# Designing a minibinder against a Pseudonocardia cupin

The surface covered by this binder is a patch of short strands and adjoining loops on a cupin domain-containing protein from Pseudonocardia. It offers exposed backbone, small side chains, prolines and a few charged residues. The 69-residue minibinder meets it mainly through its N-terminal segment and fourth helix.

Target sequence: MAERATVVGKPDTGEYASIQGQALTPMITAETAGSHRISGGSVRMPPGGVSRTHVHAESDIIVAVVSGEAATVVWQDGEPTVLPHSVEEMCYVPAGIPHCAVNLSLTEPVFALEFRTDPKFNEDVVLRPELEEQARAVVGELRAAPVPVD

Starting binder sequence: SRTMRMPTSDLKAMSTEELEDMFEEFANMGEEDLEEMIEEAGLDGDAEDLRYFLDVVMWLIREILAARR

In silico complex, binder last:
């Protein structure tokens, strides 16, 4: 674990394809900056991409889209809700809230920044496979309707 | 079990021919092939999860190949 330092987080920690179906690049973490309570990195999703449905067991998440058209499907009170979020908007996902990330475009990728209260960035993810059928149904409805998201 | 993970740098280290072969292999995998890969590698998740994961890897391969042209 690195000593705490004021640093510029760079993408040179290396991008990787992850189990939740996104390409992740951690930048500010306990390992790179010695951060105790927060981490940050970037996420890329292919055209038509949908992440696996999951929770972050202990961490809160903020997502900020830099380019592309995104939505987050969240389960609150047992029902899925679609929350589109555009460039210059942020999506907050509290710890323990099931969700999946959706690229609304079939032709363009999504590039986003993510900030998490997990200092190791991606180590508290718990998959929720029992919700995947509902997730597929919601995404199918999104694909059937024209949704111009700015 | 092991988590599905593929560093982009590992893909970039592969030759164009190797990437093309890998892309075709992943594109042609059916459910039985996916289940076999999960079992052999001891991966966490099911065949659908692996399909999602491999589709991201295939996308990264296409981007790398496009950059080489």
């Amino acid at each position: 674990m690195a000593e705490r330092a004021t640093v510029v987080g760079k993408p040179d920690t290396g991008e990787y394809a992850s189990i939740q179906g996104q390409a992740l690049t951690p930048m500010i973490t306990a390992e790179t900056a010695g951060s105790h309570r927060i981490s940050g990195g970037s996420v890329r999703m292919p055209p038509g991409g949908v992440s696996r449905t999951h929770v972050h067991a202990e961490s809160d998440i903020i997502v900020a889209v830099v380019s592309g058209e995104a939505a987050t499907v969240v389960w609150q009170d047992g029902e899925p809700t679609v929350l589109p979020h555009s460039v210059e908007e942020m999506c907050y996902v509290p710890a323990g809230i099931p969700h999946c990330a959706v690229n609304l475009s079939l032709t363009e990728p999504v590039f986003a920044l993510e900030f998490r209260t997990d200092p190791k960035f991606n180590e508290d993810v718990v998959l929720r496979p029992e919700l995947e059928e509902q997730a597929r149904a919601v995404v199918g409805e999104l694909r059937a309707a024209p949704v111009p998201v700015d | 079990s092991r988590t599905m993970r593929m560093p982009t740098s590992d893909l970039k280290a592969m030759s164009t021919e190797e990437l093309e072969d890998m892309f075709e292999e992943f594109a042609n995998m059916g459910e039985e092939d996916l289940e076999e890969m999960i079992e052999e590698a001891g991966l966490d998740g099911d065949a659908e999860d692996l399909r999602y994961f491999l589709d991201v890897v295939m996308w990264l391969i296409r981007e790398i190949l496009a950059a080489r042209r």

All structures and outcomes here come from computation, and no affinity has been measured. Each step mutates the incumbent, the best design so far, and is compared with it.

## Step 1: Arg5Gln + Glu63Asp

This variant is predicted to perform worse than the incumbent. In the binder's N-terminal loop, Gln5 rests against target Tyr16 as arginine does. On helix 4, Asp63 retains the salt bridge to target Arg44. The contacts alone do not explain the decline.

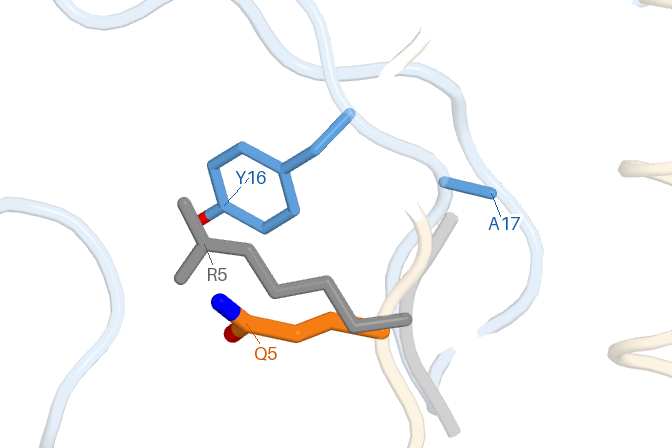
Arg5Gln near target Tyr16 and Ala17, with the old side chain gray, the new one orange and target residues blue. In every panel, a dashed line is a polar contact in that particular model; some don't hold up in repeat predictions, and the text doesn't count them.

## Step 2: Arg5Gln

With Arg5Gln alone, the binder's predicted hold on the target stays about the same. Glutamine preserves the contact with target Tyr16, so the positive charge seems dispensable. This implicates Glu63Asp in step 1: the shorter aspartate may reach target Arg44 with poorer geometry.

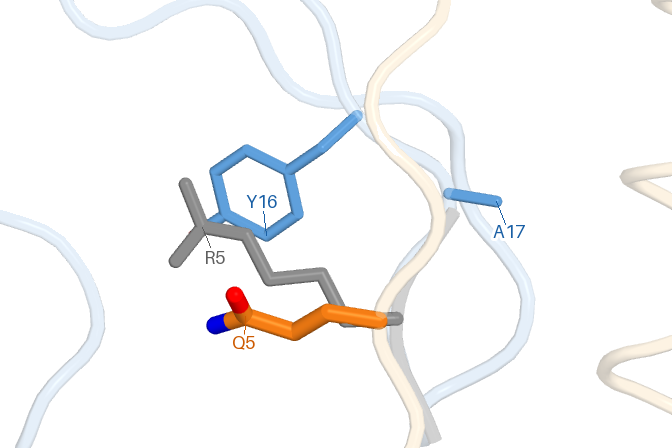
Arg5Gln beside target Tyr16 and Ala17.

## Step 3: Tyr52Phe

Tyr52Phe has no clear effect on predicted binding. On helix 4, the binder's tyrosine only grazes target Val50 and Arg136, while phenylalanine settles against target Val50, Ser51 and Arg52. Neither the hydroxyl nor the closer packing appears decisive, and the incumbent stays.

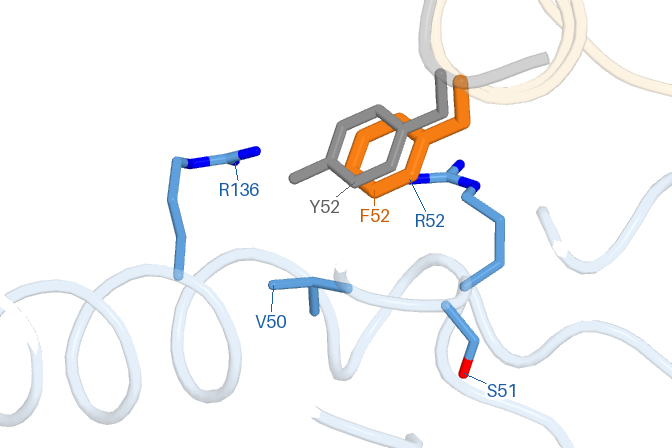
Tyr52Phe with target Val50, Ser51, Arg52 and Arg136.

## Step 4: Leu60Ala

Leu60Ala greatly weakens modelled binding to the target. Leucine, on helix 4, lightly brushes target Glu15, Ala17, Ala23 and Arg44, whereas alanine makes no stable contact. Binder Val56 now meets target Ala23, and binder Glu48 approaches the like-charged target Glu132. Leucine may fill space that seats the helix, so sparse contacts need not make a residue expendable.

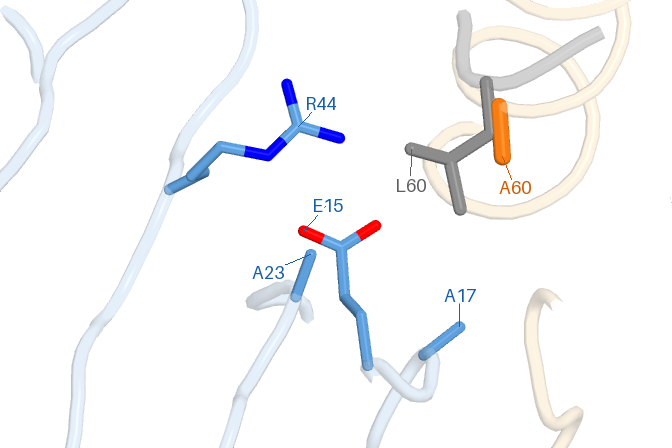
Leu60Ala among target Glu15, Ala17, Ala23 and Arg44.

## Step 5: Tyr52His + Val56Trp

The computed verdict on this pair is a severely impaired binder. Both positions lie on helix 4, where Tyr52 skims the target and Val56 sits against target Ala17, Gly21 and Pro46. The variant cannot be placed reliably, so its contacts are unknown. Tryptophan may be too large for valine's niche, but histidine could also contribute.

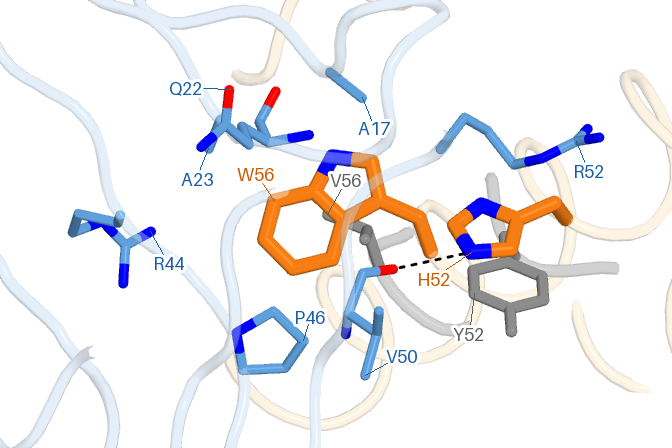
Tyr52His + Val56Trp with target residues including Ala17, Pro46, Val50 and Arg52.

## Step 6: Pro7Val

With Pro7Val introduced, predicted affinity holds steady. Like proline, valine in this N-terminal loop position makes only glancing contact with target Glu15 and Tyr16. Binder Thr8 gains a hydrogen bond to the Glu15 backbone, without evident benefit. The loop apparently does not need proline's rigidity.

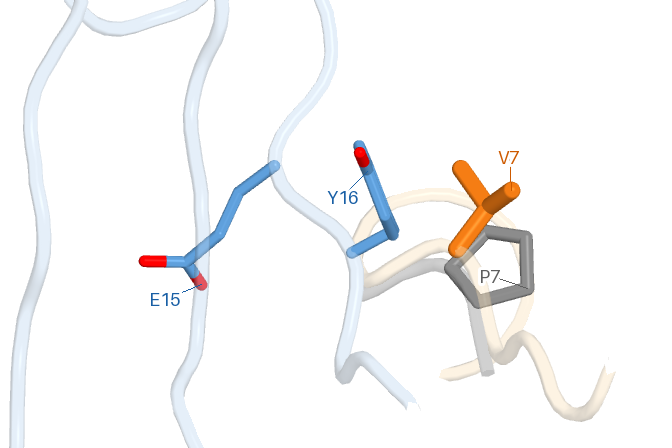
Pro7Val next to target Glu15 and Tyr16.

## Step 7: Asp49Tyr

The Asp49Tyr variant is expected to perform worse than the incumbent. Aspartate on helix 4 forms a salt bridge with target Arg52. Tyrosine instead lies against target Arg52, Leu127 and Pro129, and binder Arg5 gains a hydrogen bond to target Tyr16. These additions seem not to repay the lost charge pairing.

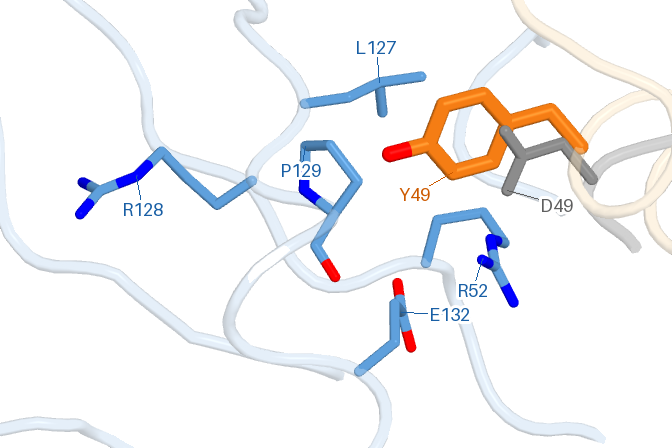
Asp49Tyr near target Arg52, Leu127 and Pro129.

## Step 8: Met6Tyr + Glu63Val

With these mutations present, the modelled grip loosens sharply. Binder loop residue 6 keeps its backbone hydrogen bond with target Ala17, an interaction that needs no particular side chain. Val63 loses the salt bridge and scarcely reaches target Arg44, while binder Leu60 gains contact with target Ala23. The missing bridge is the likelier cause, though the pair does not isolate it.

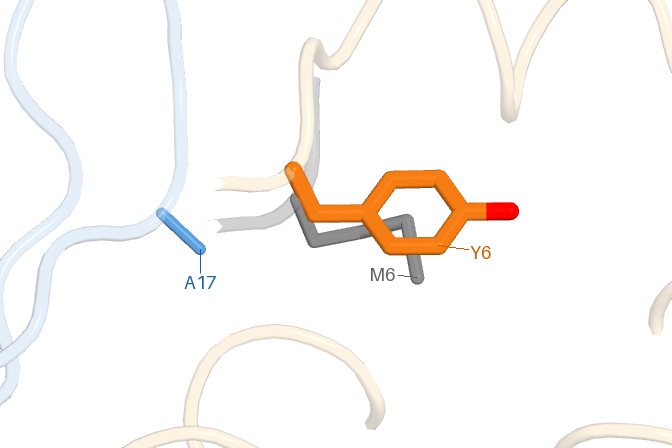
Met6Tyr beside target Ala17.

## Step 9: Asp44Tyr + Asp49Trp

This combination weakens predicted binding. Binder loop residue 44 goes from brushing target Ile19 to making no lasting contact. Trp49 touches target Ile19, Arg52 and Leu127 but gives up the salt bridge, and binder Arg5 again hydrogen bonds to target Tyr16. The result echoes step 7, although Asp44Tyr may share responsibility.

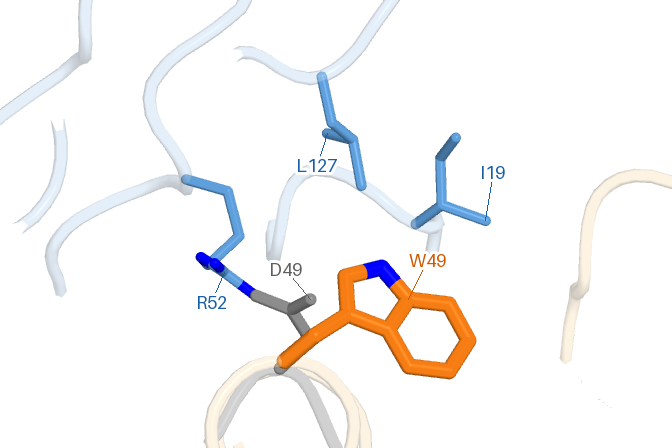
Asp49Trp with target Ile19, Arg52 and Leu127.

## Step 10: Glu63His

Glu63His substantially weakens computed binding to the target. Histidine lacks a negative charge and leaves only marginal contact with target Arg44 in place of the salt bridge. Together with the aspartate and valine variants, this suggests that the position needs both glutamate's charge and its reach.

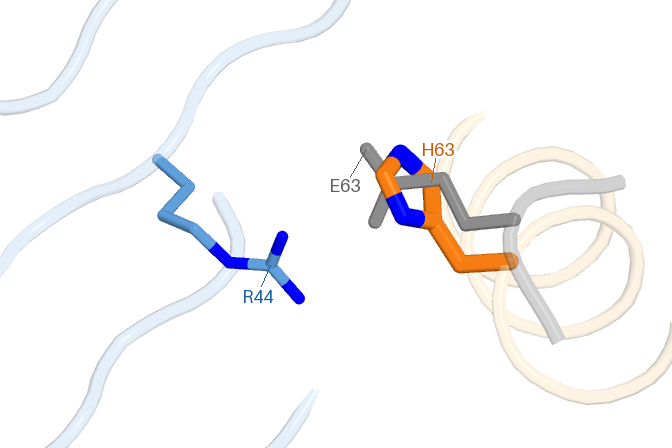
Glu63His facing target Arg44.

## Step 11: Pro7Tyr

The predicted verdict on Pro7Tyr is an improved binder, and it becomes the incumbent. Where proline merely skims target Glu15 and Tyr16, tyrosine lies against target Gly14 and Tyr16. A broad ring plausibly covers this surface better than proline or valine can. Binder Arg5 also gains its hydrogen bond to target Tyr16.

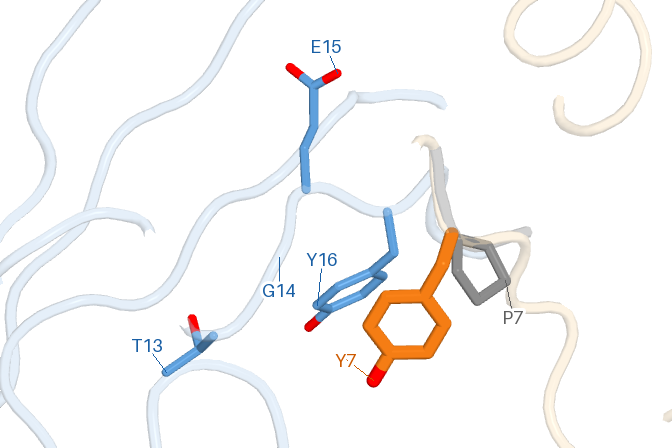
Pro7Tyr alongside target Thr13, Gly14, Glu15 and Tyr16.

## Step 12: Tyr7Phe

With Tyr7Phe introduced, expected affinity is about level. Phenylalanine keeps the contact with target Tyr16 but not Gly14. Binder Arg5 loses its hydrogen bond, while binder Thr8 gains one to the backbone of target Glu15. The ring thus seems to matter more than the hydroxyl. Tyr7 is retained.

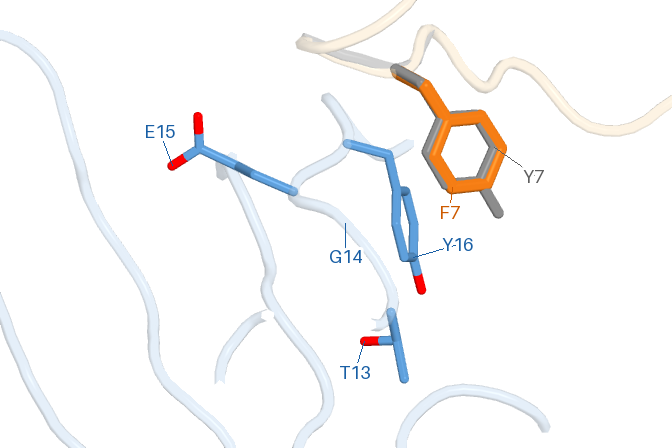
Tyr7Phe with target Thr13, Gly14, Glu15 and Tyr16.

## Step 13: Arg5Met

The Arg5Met variant is predicted to perform on par with the incumbent. Methionine still leans on target Tyr16 but forgoes arginine's hydrogen bond. As with glutamine, a long flexible side chain appears sufficient, which also argues against that bond explaining step 11.

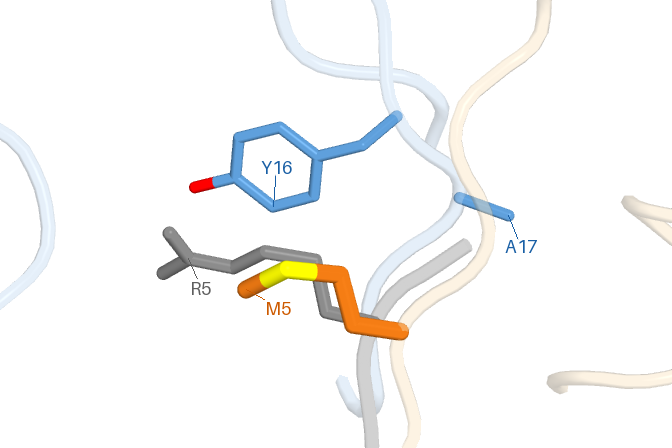
Arg5Met near target Tyr16 and Ala17.

## Step 14: Glu48Trp + Phe53Ser

Given these helix 4 mutations, the predicted hold slackens considerably. Trp48 trades salt bridges with target Arg52 and Arg136 for packing against Arg136. Phe53 covers target Ala17 and Ser18, whereas serine only grazes these and Ile19. Binder Met4 also loses contact with target Ile19. Charge pairing and nonpolar coverage disappear together, so their costs cannot be separated.

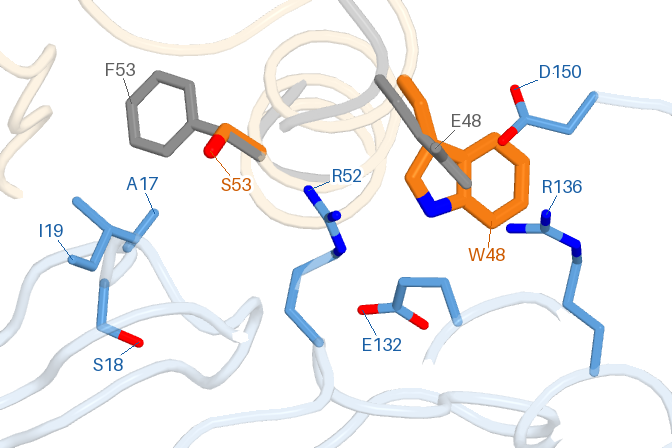
Glu48Trp + Phe53Ser with target residues including Ala17, Ser18, Ile19, Arg52 and Arg136.

## Step 15: Arg5His + Glu48His

This pair reduces modelled binding. His5 remains against target Tyr16 without the hydrogen bond, and His48 has only faint contact with target Arg52 and Arg136 instead of salt bridges. Because position 5 tolerates other replacements, losing the acid is the more probable cause, but neither histidine is tested alone.

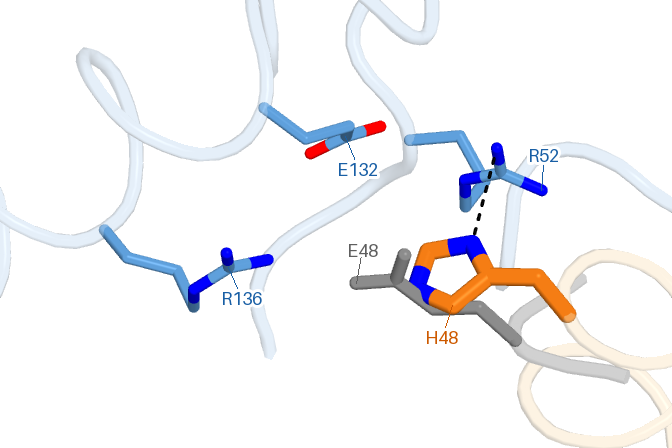
Glu48His near target Arg52, Glu132 and Arg136.

## Step 16: Phe53Val + Val57Ala

Together these helix 4 mutations strengthen predicted binding to the target, and both are carried forward. Val53 keeps phenylalanine's contacts with target Ala17 and Ser18 and adds Ile19. Ala57, like valine, only brushes target Ala17. Binder Tyr52 now meets target Gly21, while binder Glu48 loses its salt bridges and its packing against target Arg52.

Smaller nonpolar side chains may let the helix settle more snugly, though neither mutation can be credited alone. The Glu48 bridges are evidently dispensable in this arrangement.

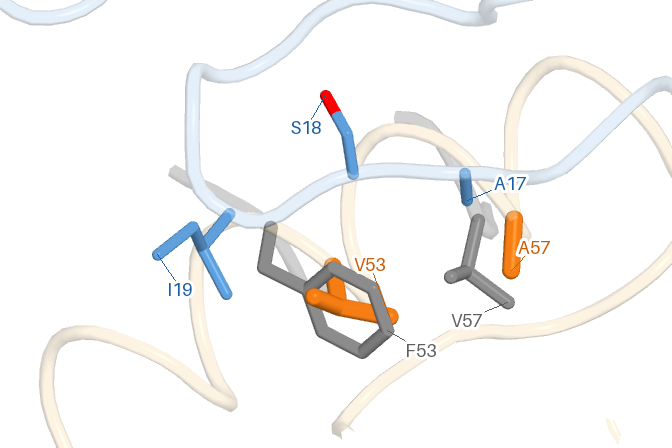
Phe53Val + Val57Ala against target Ala17, Ser18 and Ile19.

## Step 17: Asp49Phe

The computed verdict on Asp49Phe is a badly impaired binder, so the incumbent stands. Aspartate touches target Ile19 and forms the salt bridge with target Arg52, while phenylalanine simply lies against Arg52 and Leu127. Binder Met4, Val53 and Trp59 also lose contact with target Ile19, Ser18 and Pro47, respectively. The acid may therefore help position the wider interface.

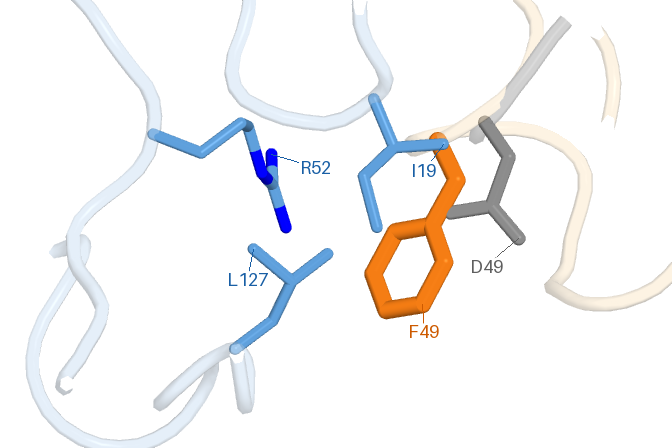
Asp49Phe beside target Ile19, Arg52 and Leu127.

## The resulting design

The best design carries Pro7Tyr + Phe53Val + Val57Ala. It is predicted to bind far better than the starting design, with a confidently modelled interface.

Final binder sequence: SRTMRMYTSDLKAMSTEELEDMFEEFANMGEEDLEEMIEEAGLDGDAEDLRYVLDVAMWLIREILAARR

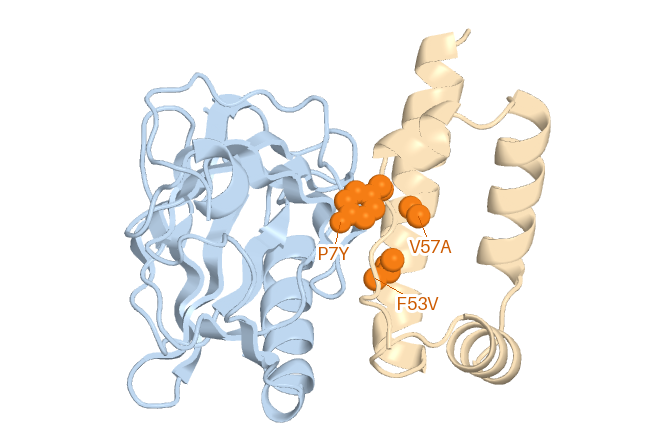
The final complex, with the target pale blue, the binder pale orange and side chains that differ from the start as orange spheres.

## What this target wants

The predictions favor an N-terminal segment that forms backbone hydrogen bonds from binder Met6 and Thr8 to target Ala17 and Glu15, with Met4 against target Ile19. An aromatic ring at binder position 7 suits target Tyr16, while position 5 accepts arginine, glutamine or methionine.

On helix 4, they favor compact nonpolar residues over the target's Ala17 to Ala23 stretch: Val53 and Ala57 in combination, alongside Val56. Leucine is preferred to alanine at position 60, and tyrosine or phenylalanine serves at 52. Binder Trp59, never mutated, covers target Arg44 through Pro47 and Pro109. Acids complete the interface, with binder Asp49 facing target Arg52 and Glu63 facing target Arg44.

The changes to avoid are aromatics at binder position 49, a shorter or neutral residue at 63, and alanine at 60. Tryptophan at 56, serine at 53 and replacements for Glu48 also warrant caution, though that evidence comes only from paired mutations.